Side-chain swaps in a minibinder for an LRRCT domain-containing protein

Target, an LRRCT domain-containing protein from Bilateria: RPCLWSLSRVLYGNKISELPKGVFDGLYALQLLLLNANTITCVRADTFQDLQNLSLLSLYDNKIQSLSKGTVSSLRAIQTLHLAQNPFICDCHLRWLADYLRSNPIETSGARCASPARLANKRIGQVKSKKFRCSGGSSRDLRRHTRVCAYYPVLYG

Starting binder: QGMTIYTAEYGGVLTIAVTMADNNSKKSRVEQYRQVALFLLREAREESSDEEDEELFEEFEEALENDEDLTVDELFDIIVKLQSAIKKAAKQ

The two are predicted to dock like this:
């Protein structure tokens, strides 16, 4: 039987921290996914698209500045979400997350805003969603302040 | 039984994926975390020979096997500490 994975905690000095497209595709039975304590900066909207039975997702202690709404839209069974210890930028692009967590109190690790300064250290699900603003009241700032998953080629596949 | 734990590093990302593929098992979230923690405990003990760590591992084992009141959050704290111990041992 092939080993799909190895625990490489010993062997890699590579600091690149993007999840390859499709890395979790086809894992329909997966119920727990622990991605905590990595250096993930970017989560594509379709990363978790096949994880319909996933009940717990931990992204605790990574380098994530923003998440698109698509990252959670396929998680129909989700009950627990850990997002703390990430440098979230709480602007208008993350307002959906505040709304989502207010209606679905599944974030139990204490995820907080790192910026802007007026929202620093406030819990995302406890800040009124209208406080999540972009400069000039538009979404144009997404390109300026987030490291989004661009369509640039990824050397490792 | 009915649980598969996958660990991997890909592009510098350490991934732990767990599946509970027993189609007739309705294990609670607490029990799922308990089994993940027990797996990680075995991994940490095989990698470490530190005497202080072994006392901690014995304490975790007692709790994981006998404390029916552990919450998901308490189990997650144990999991995080075990992951840290595995990373520490791998550097030795």
């Amino acid at each position: 039987r092939p080993c799909l994975w190895s625990l490489s905690r010993v062997l890699y000095g590579n600091k690149i921290s993007e999840l390859p497209k499709g890395v979790f595709d086809g894992l329909y039975a997966l119920q727990l996914l622990l991605l905590n304590a990595n250096t993930i900066t970017c989560v594509r909207a379709d990363t978790f698209q096949d994880l319909q039975n996933l009940s717990l997702l931990s992204l605790y202690d990574n380098k994530i500045q923003s998440l698109s709404k698509g990252t959670v839209s396929s998680l129909r069974a989700i009950q627990t979400l850990h997002l703390a210890q990430n440098p979230f930028i709480c602007d208008c692009h993350l307002r959906w997350l505040a709304d989502y967590l207010r209606s679905n109190p599944i974030e139990t690790s204490g995820a907080r805003c790192a910026s802007p300064a007026r929202l620093a250290n406030k819990r995302i699900g406890q800040v009124k969603s209208k406080k999540f603003r972009c400069s000039g009241g538009s979404s144009r700032d997404l390109r300026r302040h987030t490291r989004v998953c661009a369509y640039y080629p990824v050397l490792y596949g | 039984q009915g649980m598969t734990i996958y660990t991997a590093e890909y592009g510098g990302v350490l991934t732990i994926a767990v599946t509970m593929a027993d189609n007739n098992s309705k294990k609670s979230r607490v029990e799922q975390y308990r089994q993940v923690a027990l797996f990680l405990l075995r991994e940490a003990r095989e990698e470490s020979s530190d005497e202080e760590d072994e006392e901690l591992f014995e304490e975790f084992e007692e709790a994981l096997e006998n404390d029916e009141d552990l919450t998901v959050d308490e189990l997650f704290d144990i999991i995080v500490k075990l992951q840290s111990a595995i990373k520490k041992a791998a550097k030795q």

All structures and binding changes here were computed, not measured, and reflect how a structure prediction model judged each variant's interface.

1. According to the structural model, Y6->A left binding unaffected. The binder's Y6, in its first strand, had rested against target W5, whereas alanine made no lasting contact. That ring contact therefore seemed dispensable, and the starting design remained the current lead.

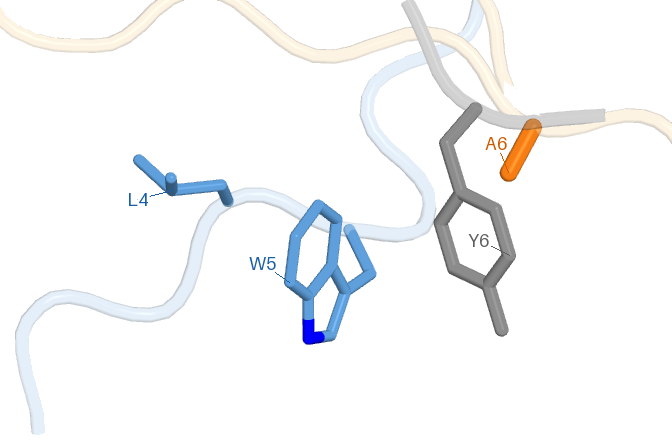
Y6->A near target L4 and W5, with the old side chain gray, the new one orange and target residues blue. Here and below, any dashes link polar atoms that lie close in one sampled model; only those that persist from model to model count as bonds in the text.

2. Per the model, T15->I/M20->L/V36->I/V72->K probably enhanced recognition greatly, and the variant became the current lead. In the binder's second strand, I15 gave up target W5 but kept F24 and L35, greasy partners that plausibly suited isoleucine better than threonine. L20 still lay against target Q31, and I36 made only glancing contacts. In the fourth helix, K72 formed a salt bridge with target E107, where valine had found no partner. The binder also shifted, so no single swap could be credited.

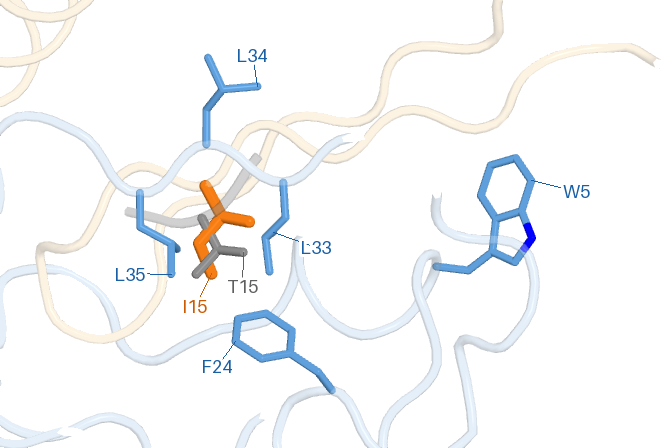
T15->I with target W5, F24 and L35.

3. One swap was made in the second strand, I16->M, and the predicted outcome for binding was essentially no change. Both residues packed on target L34 and paired with it through backbone hydrogen bonding. Such pairing needs no particular side chain, which may explain the tolerance. The swap was not kept.

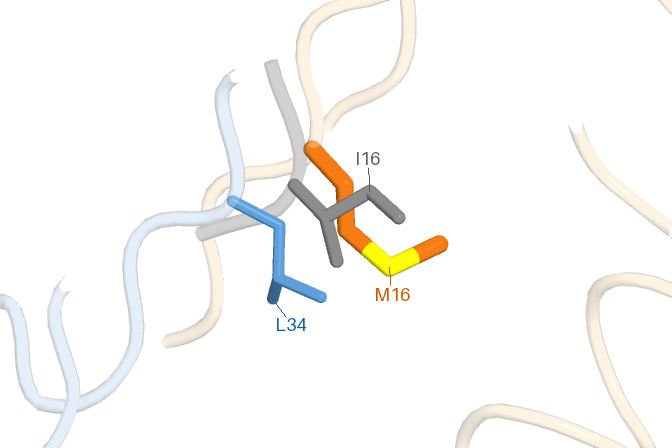
I16->M beside target L34.

4. In the structural model, I15->N/Y33->M/K72->R/I79->E sharply decreased binding, and the variant was dropped. No reliable complex emerged, so only the old contacts offered clues. Polar asparagine replaced the isoleucine lying on target F24 and L35, and methionine could not reproduce the hydrogen bond from the binder's Y33 to target H82. Arginine preserved the charge at position 72, while glutamate added one near target L34. The individual costs remained unknown.

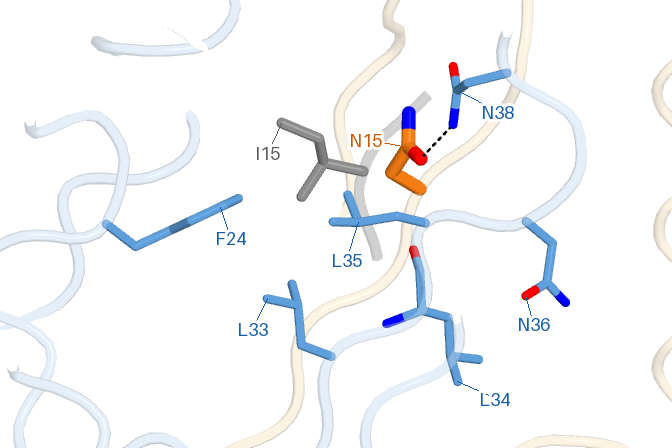
I15->N with target F24, L35 and their neighbors.

5. Per the model, L14->M/I16->T/R29->H/Q32->L probably impaired recognition severely. The binder's M14 and T16 kept their backbone bonds to target N38 and L34. In the second helix, H29 still hydrogen-bonded to target S55 and T80, and the new leucine packed on target L32 as glutamine had. However, the binder moved, and its K72 and V80 stopped packing on target E107 and Y60. The local contacts did not explain the decline, and the current lead stood.

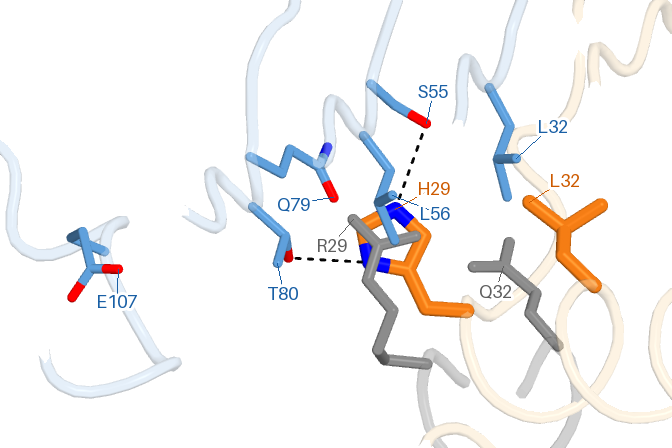
R29->H/Q32->L with target L32, S55, L56, Q79 and T80.

6. The binder next received A8->G/R29->H/K72->F/V80->I, and the computed outcome was a steep decline in binding. Its G8 only grazed target W5, while H29 retained bonds to target S55 and T80. F72 exchanged the salt bridge with target E107 for packing on H82, and I80 moved from target Y60 to A37. The lost charge pair and a shifted binder may both have contributed. None of these swaps was kept.

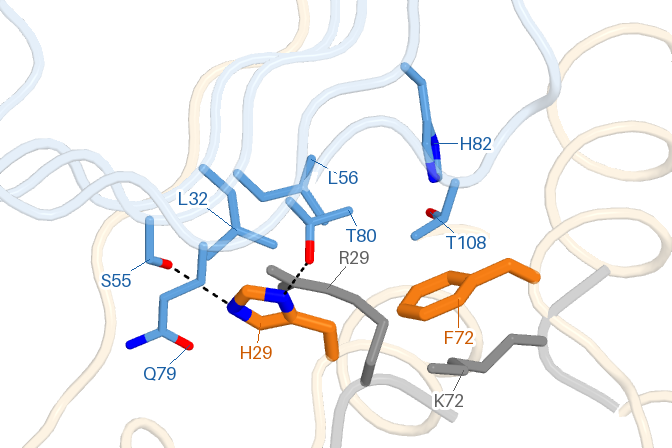
R29->H/K72->F with target S55, L56, T80 and H82.

7. According to the structural model, Y10->V greatly increased binding. In the current lead, this first-strand tyrosine had no stable partner, whereas valine settled against target P20 and V23. The binder's nearby V13 also gained target S17, L19 and I40. A compact hydrophobic side chain apparently fitted this nonpolar loop better than a large ring, letting the strands seat more closely. The variant became the current lead.

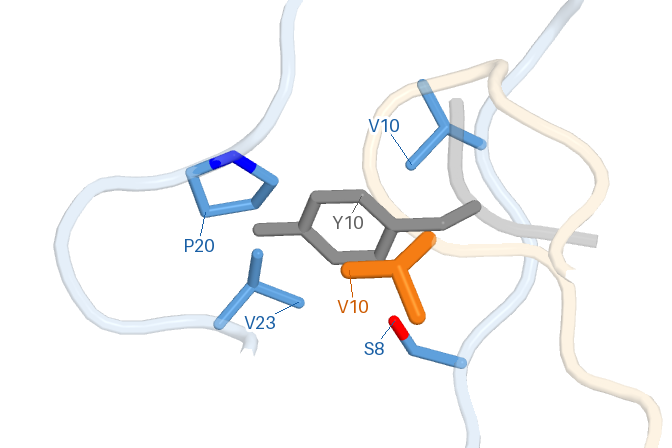
Y10->V with target P20 and V23.

8. Per the model, Y6->M/R29->Q/Q83->L/K87->Y probably weakened recognition drastically, and the binder could not be placed with confidence. Its Y6 had covered target P2, L4 and W5, while R29, Q83 and K87 had hydrogen-bonded to target T80, N36 and N38, respectively. Leucine cannot form a side-chain hydrogen bond, and glutamine and tyrosine differ in reach and charge from the residues they replaced. Disrupting these polar links together was a plausible cause. The current lead stood.

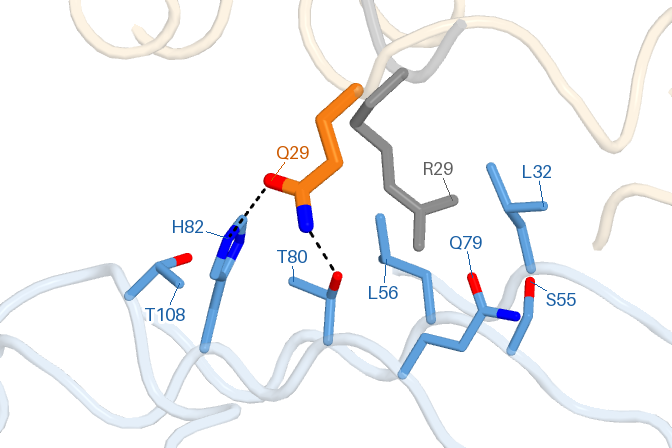
R29->Q with target S55, L56 and T80.

9. Four swaps were combined, E9->Q/A17->V/Q32->Y/I36->W, and the predicted outcome was a large decline in binding, with no dependable complex. The binder's E9 had lacked a steady partner, but A17 had lain on target L30, and Q32 and I36 beside target L32. All three of those positions grew bulkier, suggesting crowding against the target or within the binder. The variant was discarded.

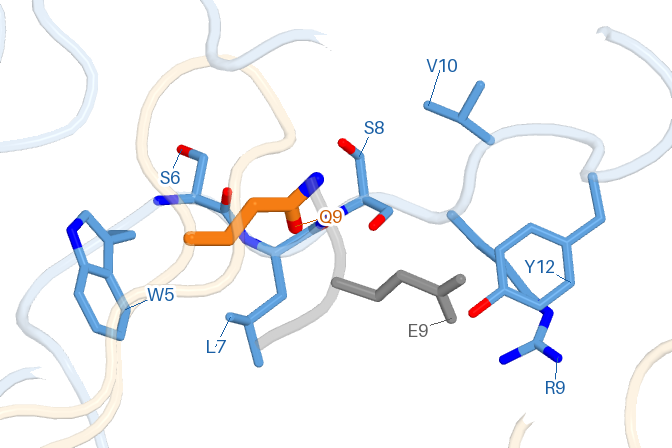
E9->Q near target W5, S8, R9 and Y12, with the variant laid onto the earlier design's pose.

10. In the structural model, A8->S/V13->A/A90->Q strongly decreased binding. The binder's V13 had nestled among target S17, E18, L19, N38 and I40, but alanine reached only I16 and N38. Position 8 moved from target W5 to S8, and position 90 stayed clear of the target. The binder shifted, losing its hold on target P20 and F24 and a backbone bond to N38. An underfilled site at position 13 was a likely, though unisolated, cause. The swaps were not kept.

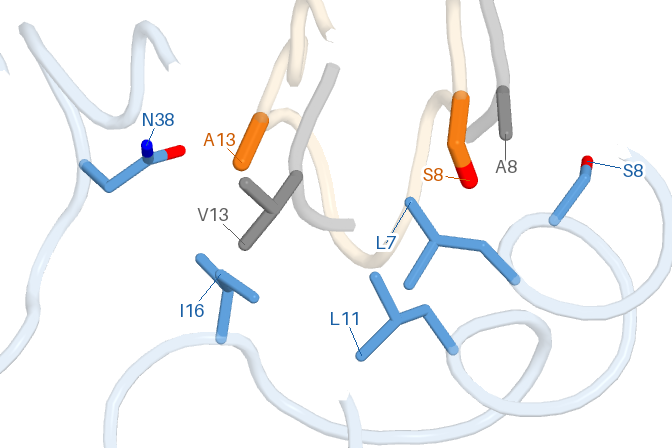
V13->A/A8->S with target S8, I16 and N38, with the old binder laid onto the new pose.

11. Per the model, I36->Y probably impaired recognition severely, leaving no trustworthy complex. This second-helix isoleucine had only brushed target L32 and L34, yet its replacement alone was enough to cause the loss. Light contact need not mean spare room: the ring may have crowded the interface or the binder's core, as tryptophan might have in variant 9. Isoleucine stayed.

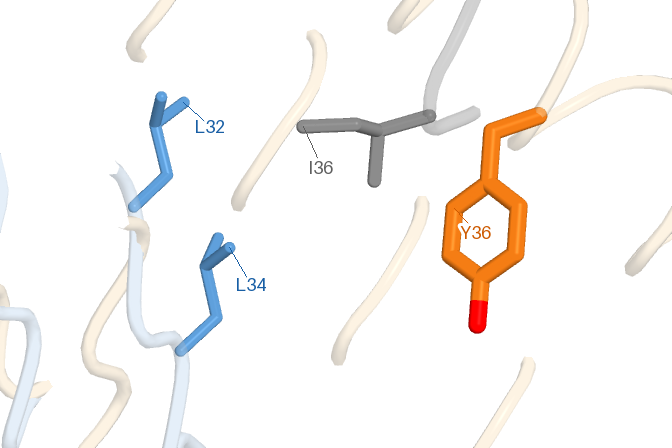
I36->Y near target L32 and L34, with the variant laid onto the earlier design's pose.

12. The swaps I16->Y/I79->M/V80->A were introduced, and the computed outcome was much weaker binding. The binder's Y16 kept its pairing with target L34, M79 now packed on that leucine too, and A80 held target Y60 but lost N36. Farther away, the binder's R29, Y33 and K72 lost their polar links to target T80, H82 and E107. Extra bulk around L34 may have nudged the helices out of position. The current lead stood.

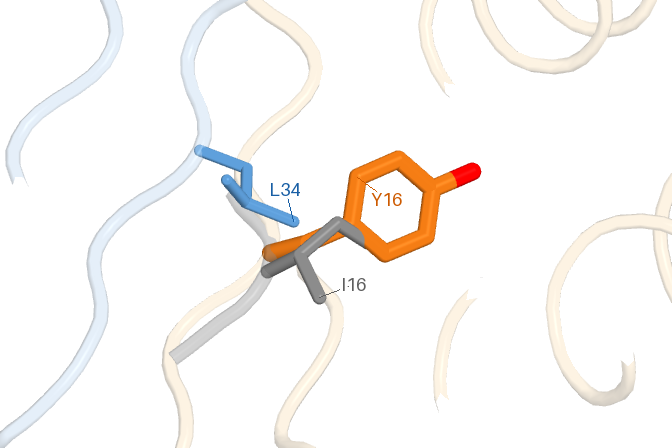
I16->Y beside target L34.

13. According to the structural model, V13->I/I16->V/S84->R increased binding. The binder's I13 traded target S17 and E18 for I16 while keeping L19, N38 and I40, a more hydrophobic set of neighbors. V16 preserved the pairing with target L34. Where serine had just skimmed target A37, R84 packed on it and formed a salt bridge with D61. The binder's Q83 also gained a hydrogen bond to the backbone of target L34. The shares of the gain could not be separated, and all three swaps entered the current lead.

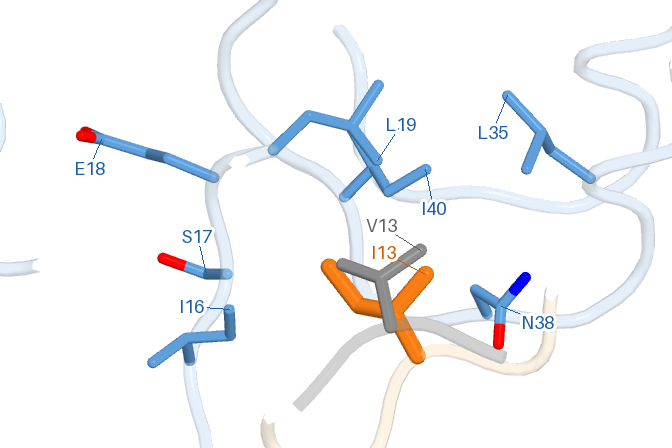
V13->I with target I16, L19, N38 and I40.

14. Per the model, Y33->W probably impaired recognition. The second-helix tyrosine had packed on target L56 and hydrogen-bonded to H82. Tryptophan kept L56 and added L34, but lost that bond and displaced the binder's R29 from L56. A well-placed hydroxyl seemed worth more than a larger ring, and tyrosine was retained.

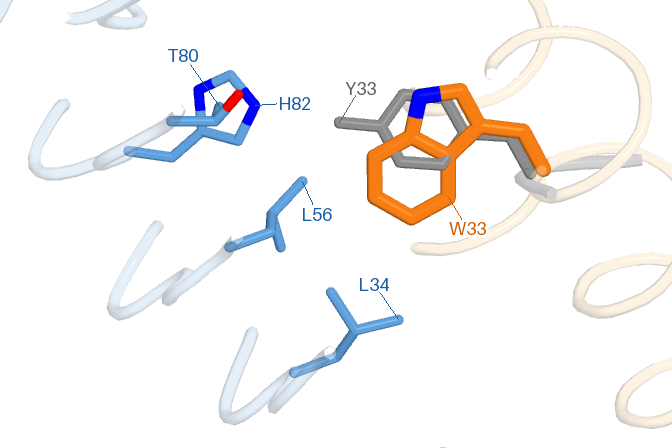
Y33->W with target L34, L56 and H82.

15. A single swap was made in the fourth helix, K72->F, and the predicted outcome for binding was a decline. As in variant 6, phenylalanine packed on target H82 and the salt bridge with E107 disappeared. Seen in isolation, the exchange suggested that charge pairing served this site better than aromatic packing. Lysine stayed.

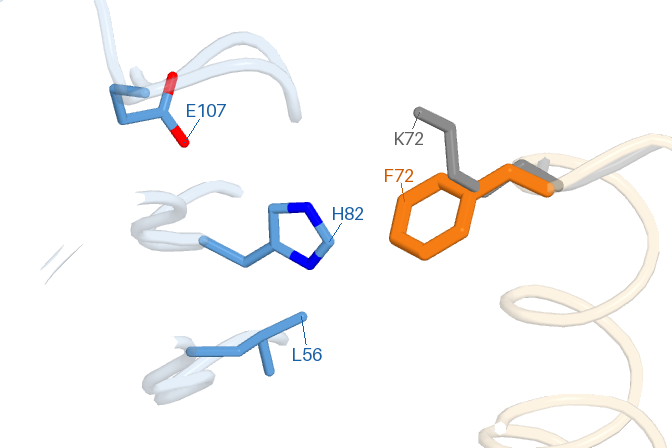
K72->F with target H82 and E107.

16. In the structural model, V10->T/I15->L/F76->Q greatly decreased binding. The binder's T10 left target P20 for L11 and Y12, and L15 lost target F24 while keeping L35. F76 had spread across target N36, S58, Y60 and H82, whereas glutamine retained only the last two. Its new hydrogen bond to H82 apparently could not offset the altered packing at three sites. The variant was dropped.

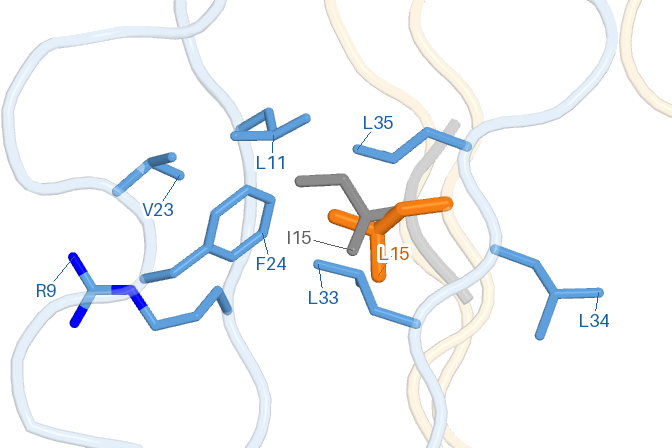
I15->L with target L11, F24 and L35.

17. Per the model, A17->F/F76->L/I79->F/V80->L probably damaged recognition badly, and no credible complex was obtained. The swaps put large rings at the binder's position 17, next to target L30, and position 79, near target L34 and N36. They also removed the flat ring of F76 and enlarged V80, both of which had lain on target N36 and Y60. Poor shape fit was plausible, but no one swap could be blamed, and the current lead stood.

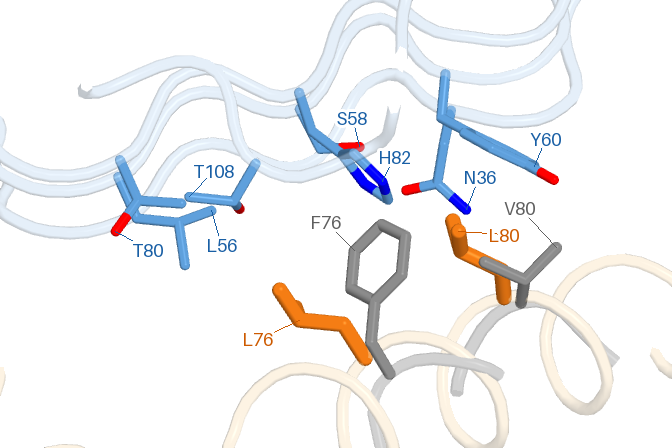
F76->L/V80->L with target N36, S58, Y60 and H82.

The best design overall was variant 13, predicted to bind far better than the start. It carried Y10->V/V13->I/T15->I/I16->V/M20->L/V36->I/V72->K/S84->R.

Final binder: QGMTIYTAEVGGILIVAVTLADNNSKKSRVEQYRQIALFLLREAREESSDEEDEELFEEFEEALENDEDLTKDELFDIIVKLQRAIKKAAKQ

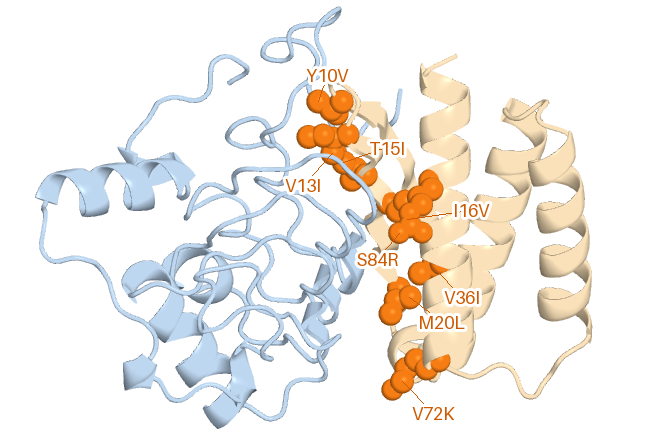
The final complex, with the target pale blue, the binder pale orange and side chains that differ from the start as orange spheres.

The predictions favored a binder whose second strand paired with the backbone of target Q31, L32 and L34, supported by compact hydrophobic side chains. These were valine at position 10 against target P20, isoleucine at 13 against L19 and I40, and isoleucine at 15 against F24 and L35. Position 16 accommodated isoleucine, methionine or valine.

On the binder's helices, the predictions favored Y33 bonded to target H82, F76 spread over S58 and Y60, and K72 paired with E107. The best design also used R29, Q83, R84 and K87 to reach target T80, N36, D61 and N38, respectively, although none was tested alone.

Single swaps argued against tyrosine at binder positions 10 and 36, tryptophan at 33 and phenylalanine at 72. Combined swaps warned, less certainly, against shrinking position 13, making 10, 15 or 76 polar, and adding large rings at 16, 17 or 79.